The binder covers a patch of β-strands and adjoining loops on a DUF4160 domain-containing protein from Hyphomicrobiales. On this surface, aromatic and leucine side chains lie among basic and acidic ones.

The target sequence is: MPTIFEWKGWKFLFFSLDRGEPPHVHVRKDRKELKLWLDPVRVAYNRRVPDHEVNAIVDVVNEHQKEFVDAWNRYFG

The starting design, a 78-residue minibinder, is: SRFLASLSPEERAEYRLAKDIVMTDIAVAGEDRGVSFEGVDAANARMAERLPAYFAEYLRTGDTSVFDRLAAEVAREL

Modelled complex:
């Protein structure tokens, strides 16, 4: 369960249990949680993250999409 | 898994969401207690073994609080 990236207090991480799923990232801060597919980038689910924060996080993930997919493949490959 | 193969597409989506929520709750509990990465992974493996029974209960009853019970049960073992 490594944190692969941090941004403005948000932790971006993978879970070992998610092996075999399409590439995605979990994004957490306090009790706010967002799951994003990476290929293509889209919201899988949202727990308590207001829209303006979702939009900002989606922008960050789009900016780092290749890096996160590469990290996924290294972690699960 | 054989359990997942028995579920409809809609039920599989619900199962995956339930797994994500419970898995994340356990990870938060582990982080709060300073449990190692390996310890949280082991707890999540135990959760994954138990989840089918809790999900079957959810399908019979419609009661989502079963997932809170599962998360709490596993978190107590951390």
């Amino acid at each position: 369960m490594p944190t692969i990236f941090e941004w403005k207090g948000w932790k971006f991480l993978f879970f070992s249990l998610d092996r075999g799923e399409p590439p995605h990232v979990h994004v957490r801060k306090d009790r706010k949680e967002l799951k994003l597919w990476l290929d293509p980038v889209r919201v899988a689910y949202n727990r308590r993250v207001p829209d303006h924060e979702v939009n900002a996080i989606v922008d960050v993930v789009n900016e780092h999409q290749k890096e996160f997919v590469d990290a996924w493949n290294r972690y699960f490959g | 898994s054989r359990f997942l193969a028995s579920l409809s597409p809609e039920e599989r989506a619900e199962y995956r969401l339930a797994k994500d929520i419970v898995m994340t709750d356990i990870a938060v509990a582990g982080e709060d207690r300073g449990v190692s990465f390996e310890g949280v992974d082991a707890a999540n493996a135990r959760m994954a073994e138990r989840l089918p029974a809790y999900f079957a209960e959810y399908l019979r009853t419609g009661d989502t609080s079963v997932f809170d019970r599962l998360a709490a049960e596993v978190a107590r073992e951390l």

The target offers F15, L17 and Y45 for packing, positive charge at K11, R28, R31, K35 and R47, and negative charge at D18, E21 and E33. The binder meets them with its second and third helices. All structures and binding effects described here are computed, not measured. Each mutant is made from, and compared with, the baseline, meaning the best design so far.

## Mutant 1: M23K

Consider M23K, which is predicted to worsen binding. In helix 2, the binder's M23 rests against target F15 and L17. With lysine there, the complex cannot be modelled reliably, so there are no new contacts to inspect. A charge may be costly beside those nonpolar groups. The starting design remains the baseline.

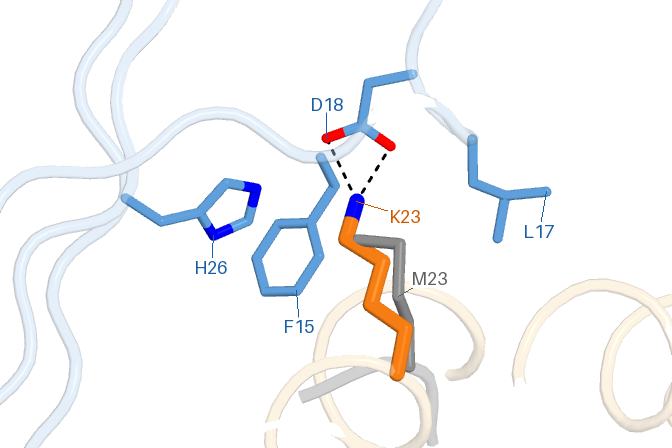
M23K is shown with target F15, L17, D18 and H26, with the old side chain gray, the new one orange and target residues blue. In every panel, a dashed line is a polar contact in that particular model; some don't hold up in repeat predictions, and the text doesn't count them.

## Mutant 2: T24N

Looking at T24N, the computed verdict is neutral. Threonine at this helix 2 position lies against target E33. Asparagine keeps that contact, reaches target F15, and hydrogen bonds to target R28 and Y45. The new bonds may only repay the cost of taking polar groups out of water. The mutation is set aside.

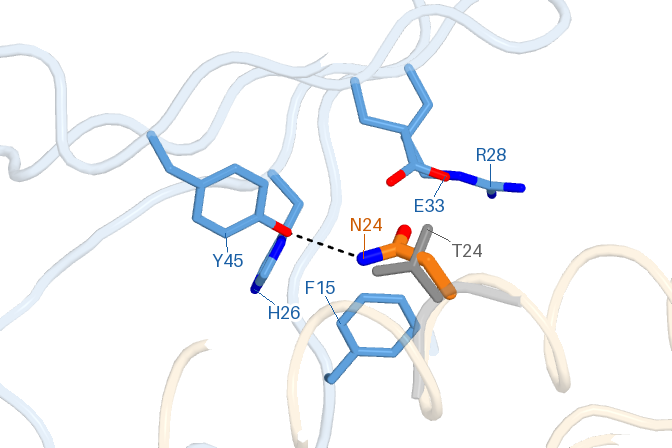
T24N is shown with target F15, H26, R28, E33 and Y45.

## Mutant 3: L17F/V28D/F37W

L17F/V28D/F37W is expected to bind more tightly than the baseline. In helix 2, binder position 17 stays against target Y45, now with an aromatic ring. Binder V28 only grazes target R28, whereas aspartate forms a salt bridge with it and leans on target R31. In helix 3, phenylalanine 37 touches target M1 and P2, while the larger tryptophan covers target M1, L13 and F15.

Nearby, binder T24 gains hydrogen bonds to target E33 and Y45, and takes over from binder I21 in packing against target R47. Charge pairing and broader nonpolar coverage could both contribute, but their effects cannot be separated. All three mutations enter the baseline.

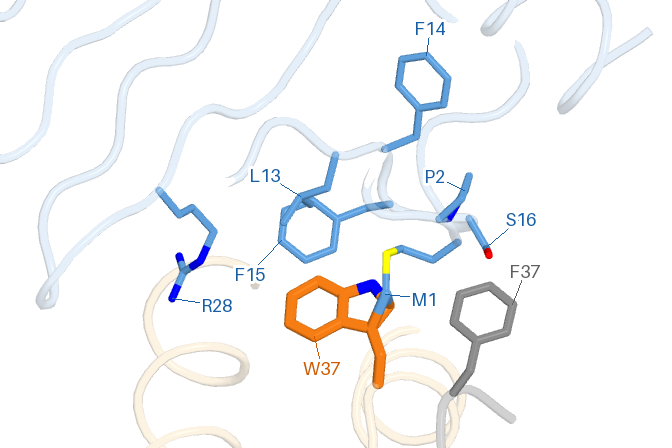
F37W is shown with target M1, P2, L13, F15 and neighbouring residues.

## Mutant 4: N44Q/M47G

Consider N44Q/M47G, which weakens modelled binding. Both positions are in helix 3. Lengthening binder residue 44 moves its contact from target L17 to F15, and glycine at 47 gives up methionine's faint contact with target L17. Binder K19 also leaves target L17, and binder R16 stops packing against target E21. Thinner coverage of this loop, or glycine's poor fit in helices, might explain the loss. Neither mutation is kept.

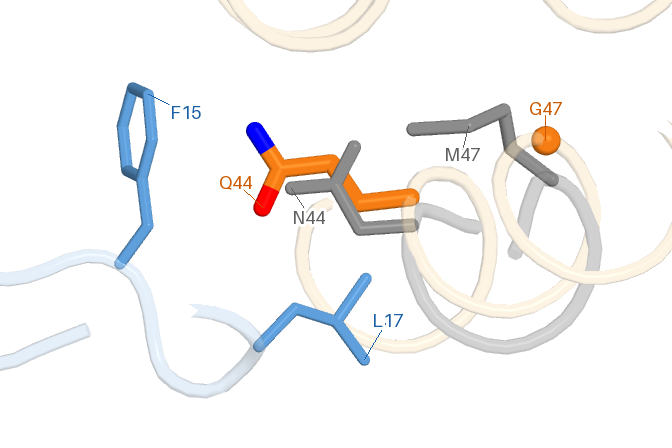
N44Q and M47G are shown with target F15 and L17.

## Mutant 5: M23I/D28W/D41Y

For M23I/D28W/D41Y, the predicted verdict is strongly unfavorable. Isoleucine at binder position 23 still meets target F15 and L17. Tryptophan at 28 lies against target R28, D30 and R31, but forfeits the salt bridge. In helix 3, aspartate 41 hydrogen bonds to target S16, while tyrosine bonds to that residue's backbone and touches target F15 and L17. The lost charge pair or the added bulk may be responsible, though no mutation can be singled out. The baseline stands.

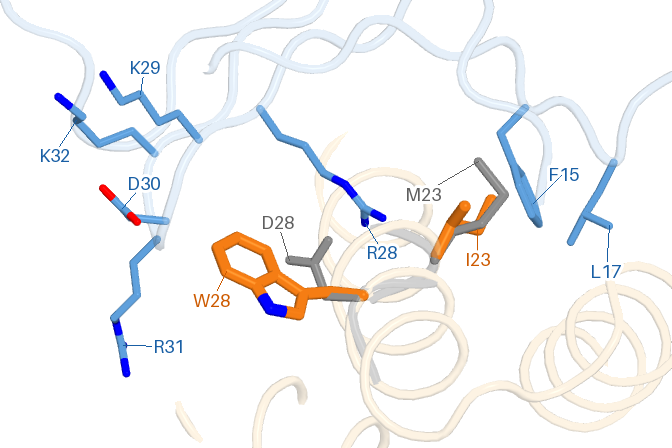
D28W and M23I are shown with target F15, L17, R28, D30 and R31, with the old binder laid onto the new pose.

## Mutant 6: M23K/W37D

M23K/W37D is predicted to be neither tighter nor looser than the baseline. Binder K23 keeps methionine's contact with target F15 but not L17. It forms a salt bridge with target D18 and a hydrogen bond with H26, while approaching the like charge of target K35. Binder D37 still touches target M1, and trades tryptophan's packing against L13 and F15 for a salt bridge with target K11. The polar gains plausibly offset the lost packing. The pair is not adopted.

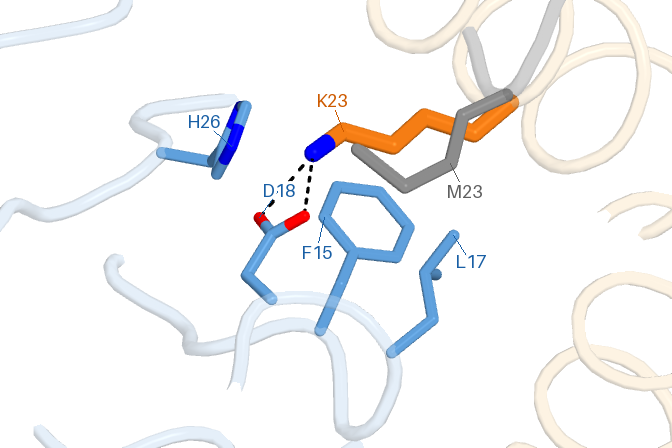
M23K is shown with target F15, L17, D18 and H26.

## Mutant 7: T24F/W37I

Consider T24F/W37I, which is expected to weaken binding. Phenylalanine at binder position 24 preserves packing with target E33 and R47, but cannot make threonine's hydrogen bonds to target E33 and Y45. Isoleucine at 37 merely brushes target P2, abandoning M1, L13 and F15. Binder A27 loses target F15 too. Either mutation could be at fault, since both remove interactions with little in return. The baseline is unchanged.

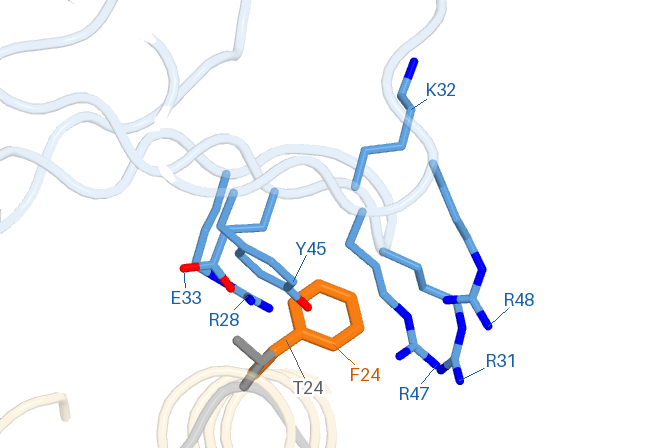
T24F is shown with target R28, E33, Y45, R47 and neighbouring residues.

## Mutant 8: D25M/D28W/W37F

Looking at D25M/D28W/W37F, the computed verdict is strongly unfavorable. In the baseline, binder D25 and D28 on helix 2 pair with target R47 and R28, and binder W37 covers target M1, L13 and F15. The mutant has no trustworthy placement on the target. Removing two acids that face arginines is a reasonable suspect, but no new contacts are available to confirm this. None of the mutations carries forward.

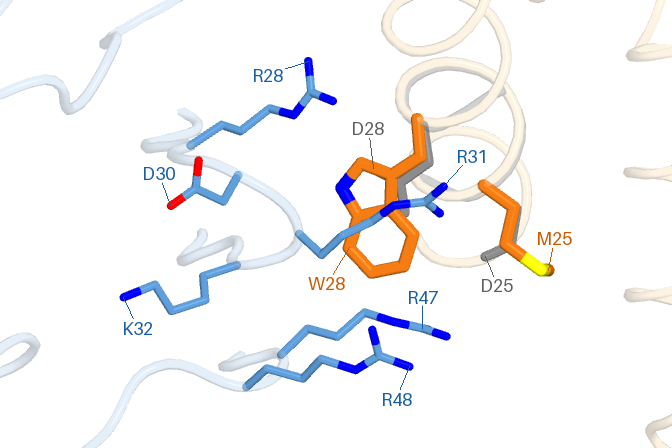
D28W and D25M are shown with target R28, R31, R47 and neighbouring residues.

## Mutant 9: D28Q

D28Q is predicted to make a tighter binder than the baseline. Glutamine replaces the salt bridge to target R28 with a hydrogen bond and stays against target R31. Binder I21 regains target R47. Binder T24 now touches target F15 and hydrogen bonds to R47 instead of packing against it, losing its bond to target Y45.

Position 28 therefore does not need a charge. A longer polar side chain may let neighbouring residues settle better. D28Q joins the baseline.

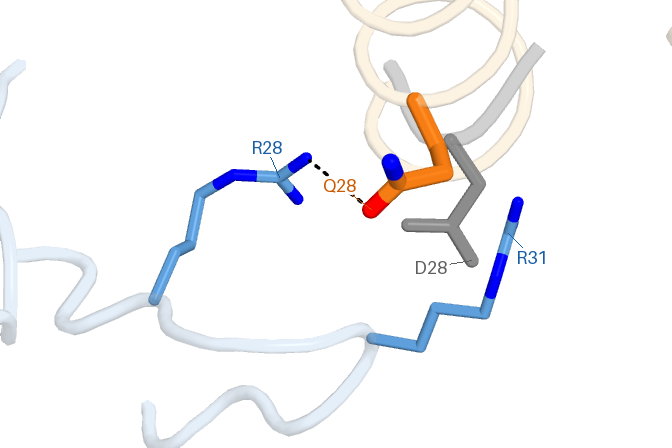
D28Q is shown with target R28 and R31.

## Mutant 10: I21W/T24N

Consider I21W/T24N, which improves computed binding. In helix 2, isoleucine 21 touches only target R47, while tryptophan's broad ring spans target Y45 and R47. Binder N24 retains packing with target F15 and E33, and exchanges threonine's hydrogen bonds to target E33 and R47 for side-chain and backbone bonds with target R28.

T24N alone is neutral in mutant 2, which hints that tryptophan matters, but that comparison uses a different baseline. Both mutations are kept.

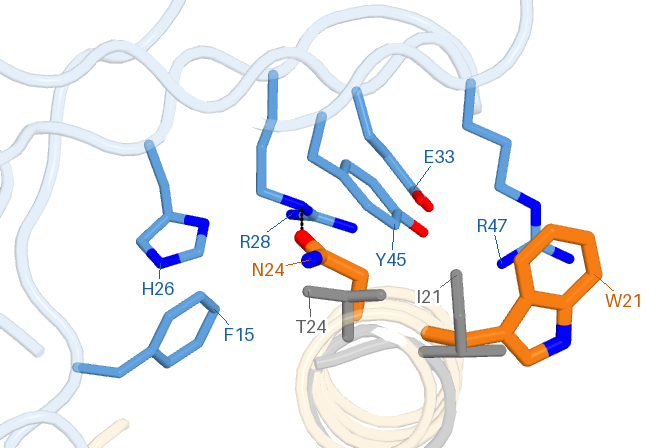
T24N and I21W are shown with target F15, R28, E33, Y45 and R47.

## Mutant 11: M23K

For M23K on this baseline, the predicted verdict is strongly unfavorable. Binder M23 rests against target F15, L17 and D18. Lysine keeps the first two contacts, pairs with target D18 and hydrogen bonds to H26, but again approaches target K35. Binder E31 loses its salt bridge to target K11, and binder A48 loses target L17.

Repulsion and partial burial of a charge may outweigh the new bonds. The neutral result in mutant 6, alongside W37D, suggests that the cost depends on context. Methionine stays.

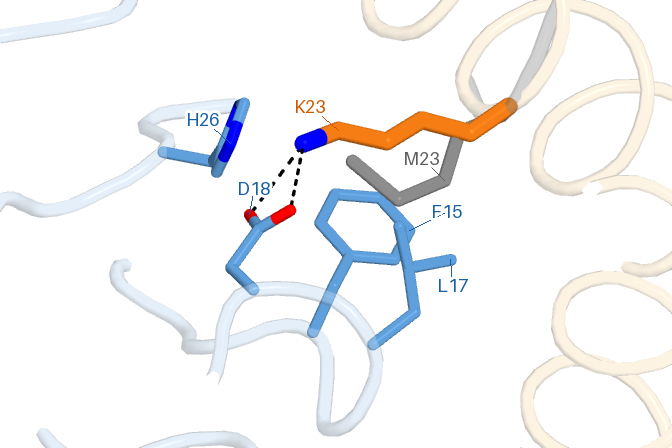
M23K is shown with target F15, L17, D18 and H26.

## Mutant 12: D32E

D32E is expected to bind about as tightly as the baseline. Either acid at this helix 2 position forms a salt bridge with target R31, whose flexible side chain presumably accommodates both lengths. The baseline keeps aspartate.

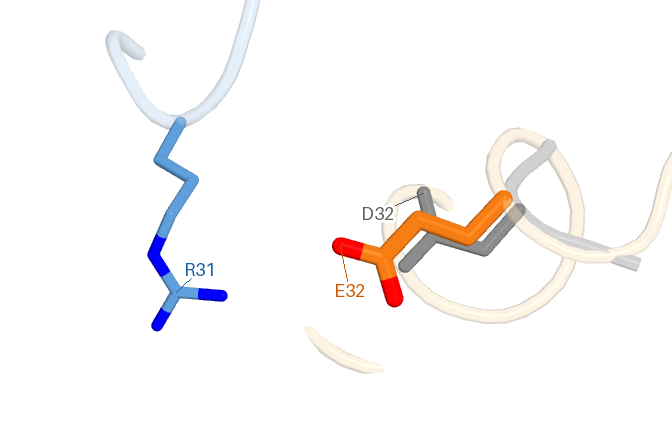
D32E is shown with target R31.

## Mutant 13: D20F/M23F

Consider D20F/M23F, which greatly worsens predicted binding. Binder D20, in helix 2, sits near the like charges of target D18 and E21, yet it also pairs with target K35 and touches Y45. Binder M23 fits against target F15, L17 and D18. No dependable complex emerges with both replaced, so a lost salt bridge and crowding by rigid rings remain conjectures. Both mutations are dropped.

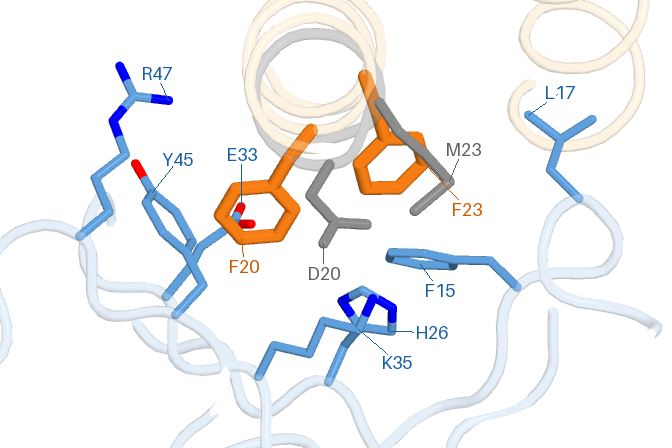
D20F and M23F are shown with target F15, L17, K35, Y45 and neighbouring residues.

## Mutant 14: N24F/W37D

Looking at N24F/W37D, the modelled verdict is strongly unfavorable. Binder F24 lies against target R31, E33 and R47, giving up asparagine's contact with F15 and its hydrogen bonds with target R28. Binder residue 37 shifts from target L13 to M1, without the salt bridge to K11 seen in mutant 6. Binder E31 and D41 also lose their bonds to target K11 and S16. New contacts around target M1 and R47 apparently fail to compensate, and the baseline stands.

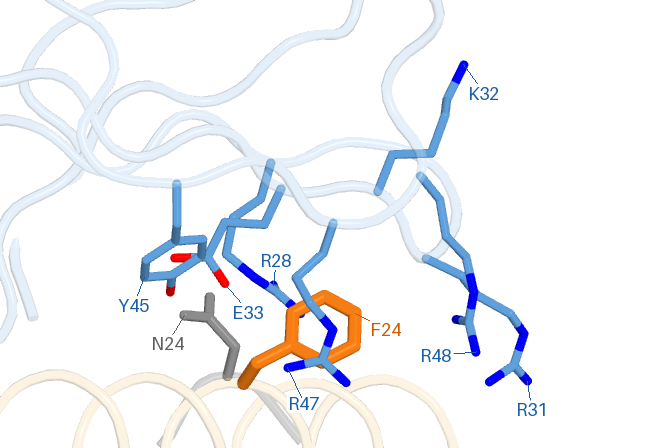
N24F is shown with target R28, R31, E33, R47 and neighbouring residues.

## Mutant 15: K19R

K19R is predicted to make a much looser binder than the baseline. In helix 2, lysine 19 touches target L17 and pairs with both D18 and E21. Arginine retains target L17 and E21 but misses D18, and binder D20 stops packing against target K35. These modest changes do not fully explain so large a loss. Lysine stays.

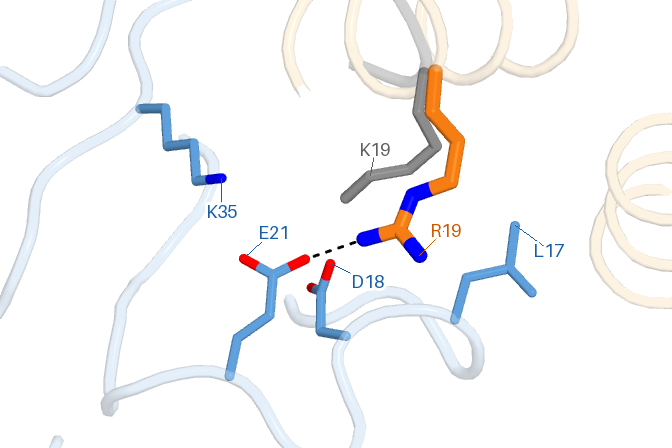
K19R is shown with target L17, D18, E21 and K35.

## Mutant 16: K19R/W21Y

Consider K19R/W21Y, which sharply weakens computed binding. Here binder R19 keeps lysine's salt bridges to both target D18 and E21, so a missing bridge cannot explain both arginine mutants. Its bulkier charged group may fit this loop poorly. Tyrosine at binder position 21 touches and hydrogen bonds to target R47, but loses tryptophan's contact with target Y45. Neither mutation is kept.

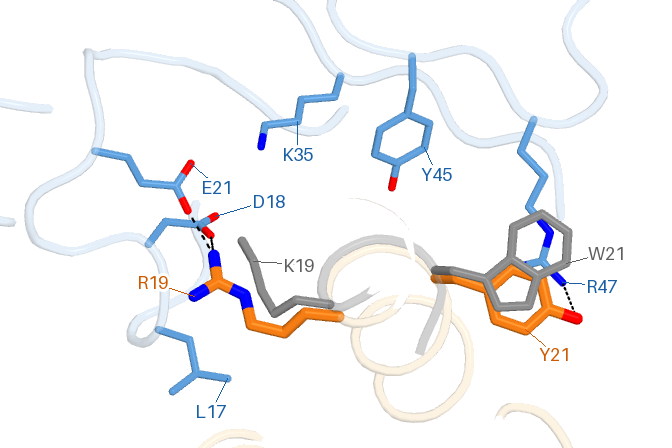
K19R and W21Y are shown with target L17, D18, E21, K35, Y45 and R47.

## What the target wants

The best design is mutant 10, which carries L17F/I21W/T24N/V28Q/F37W relative to the start. It is predicted to bind far better than the starting design, and its interface is modelled with confidence.

Its sequence is: SRFLASLSPEERAEYRFAKDWVMNDIAQAGEDRGVSWEGVDAANARMAERLPAYFAEYLRTGDTSVFDRLAAEVAREL

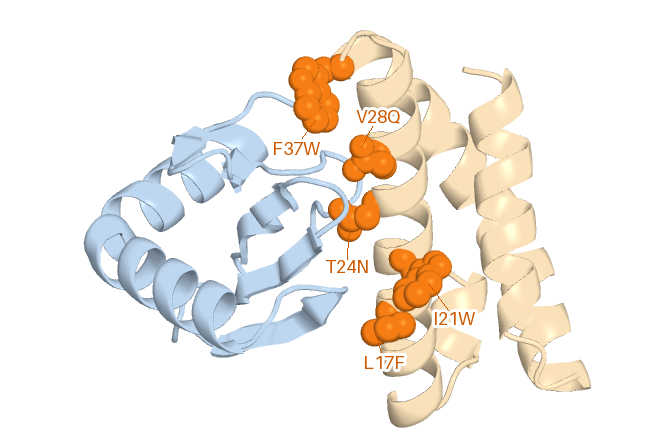
The final complex is shown with the target pale blue, the binder pale orange and side chains that differ from the start as orange spheres.

The predictions favor an interface carried mainly by helix 2. Aromatic residues at binder positions 17 and 21 cover target Y45, with tryptophan 21 also reaching target R47. Flexible, uncharged methionine at 23 suits target F15 and L17. Amides at binder positions 24 and 28 hydrogen bond with target R28. From helix 3, tryptophan 37 meets target L13. The aromatic choices all come from combined mutations, so their individual worth is uncertain.

Around these positions, the favored design keeps lysine 19 facing target D18 and E21. It also keeps acids at binder position 20 for target K35, 25 for R47, 31 for K11 and R28, and 32 for R31, where either acid serves.

The predictions argue against arginine at binder position 19 and, in most settings tried, lysine at 23. With less certainty about individual mutations, they also disfavor phenylalanine at 24, tryptophan at 28, glycine at 47, and nonpolar replacements for the acids at 20 and 25.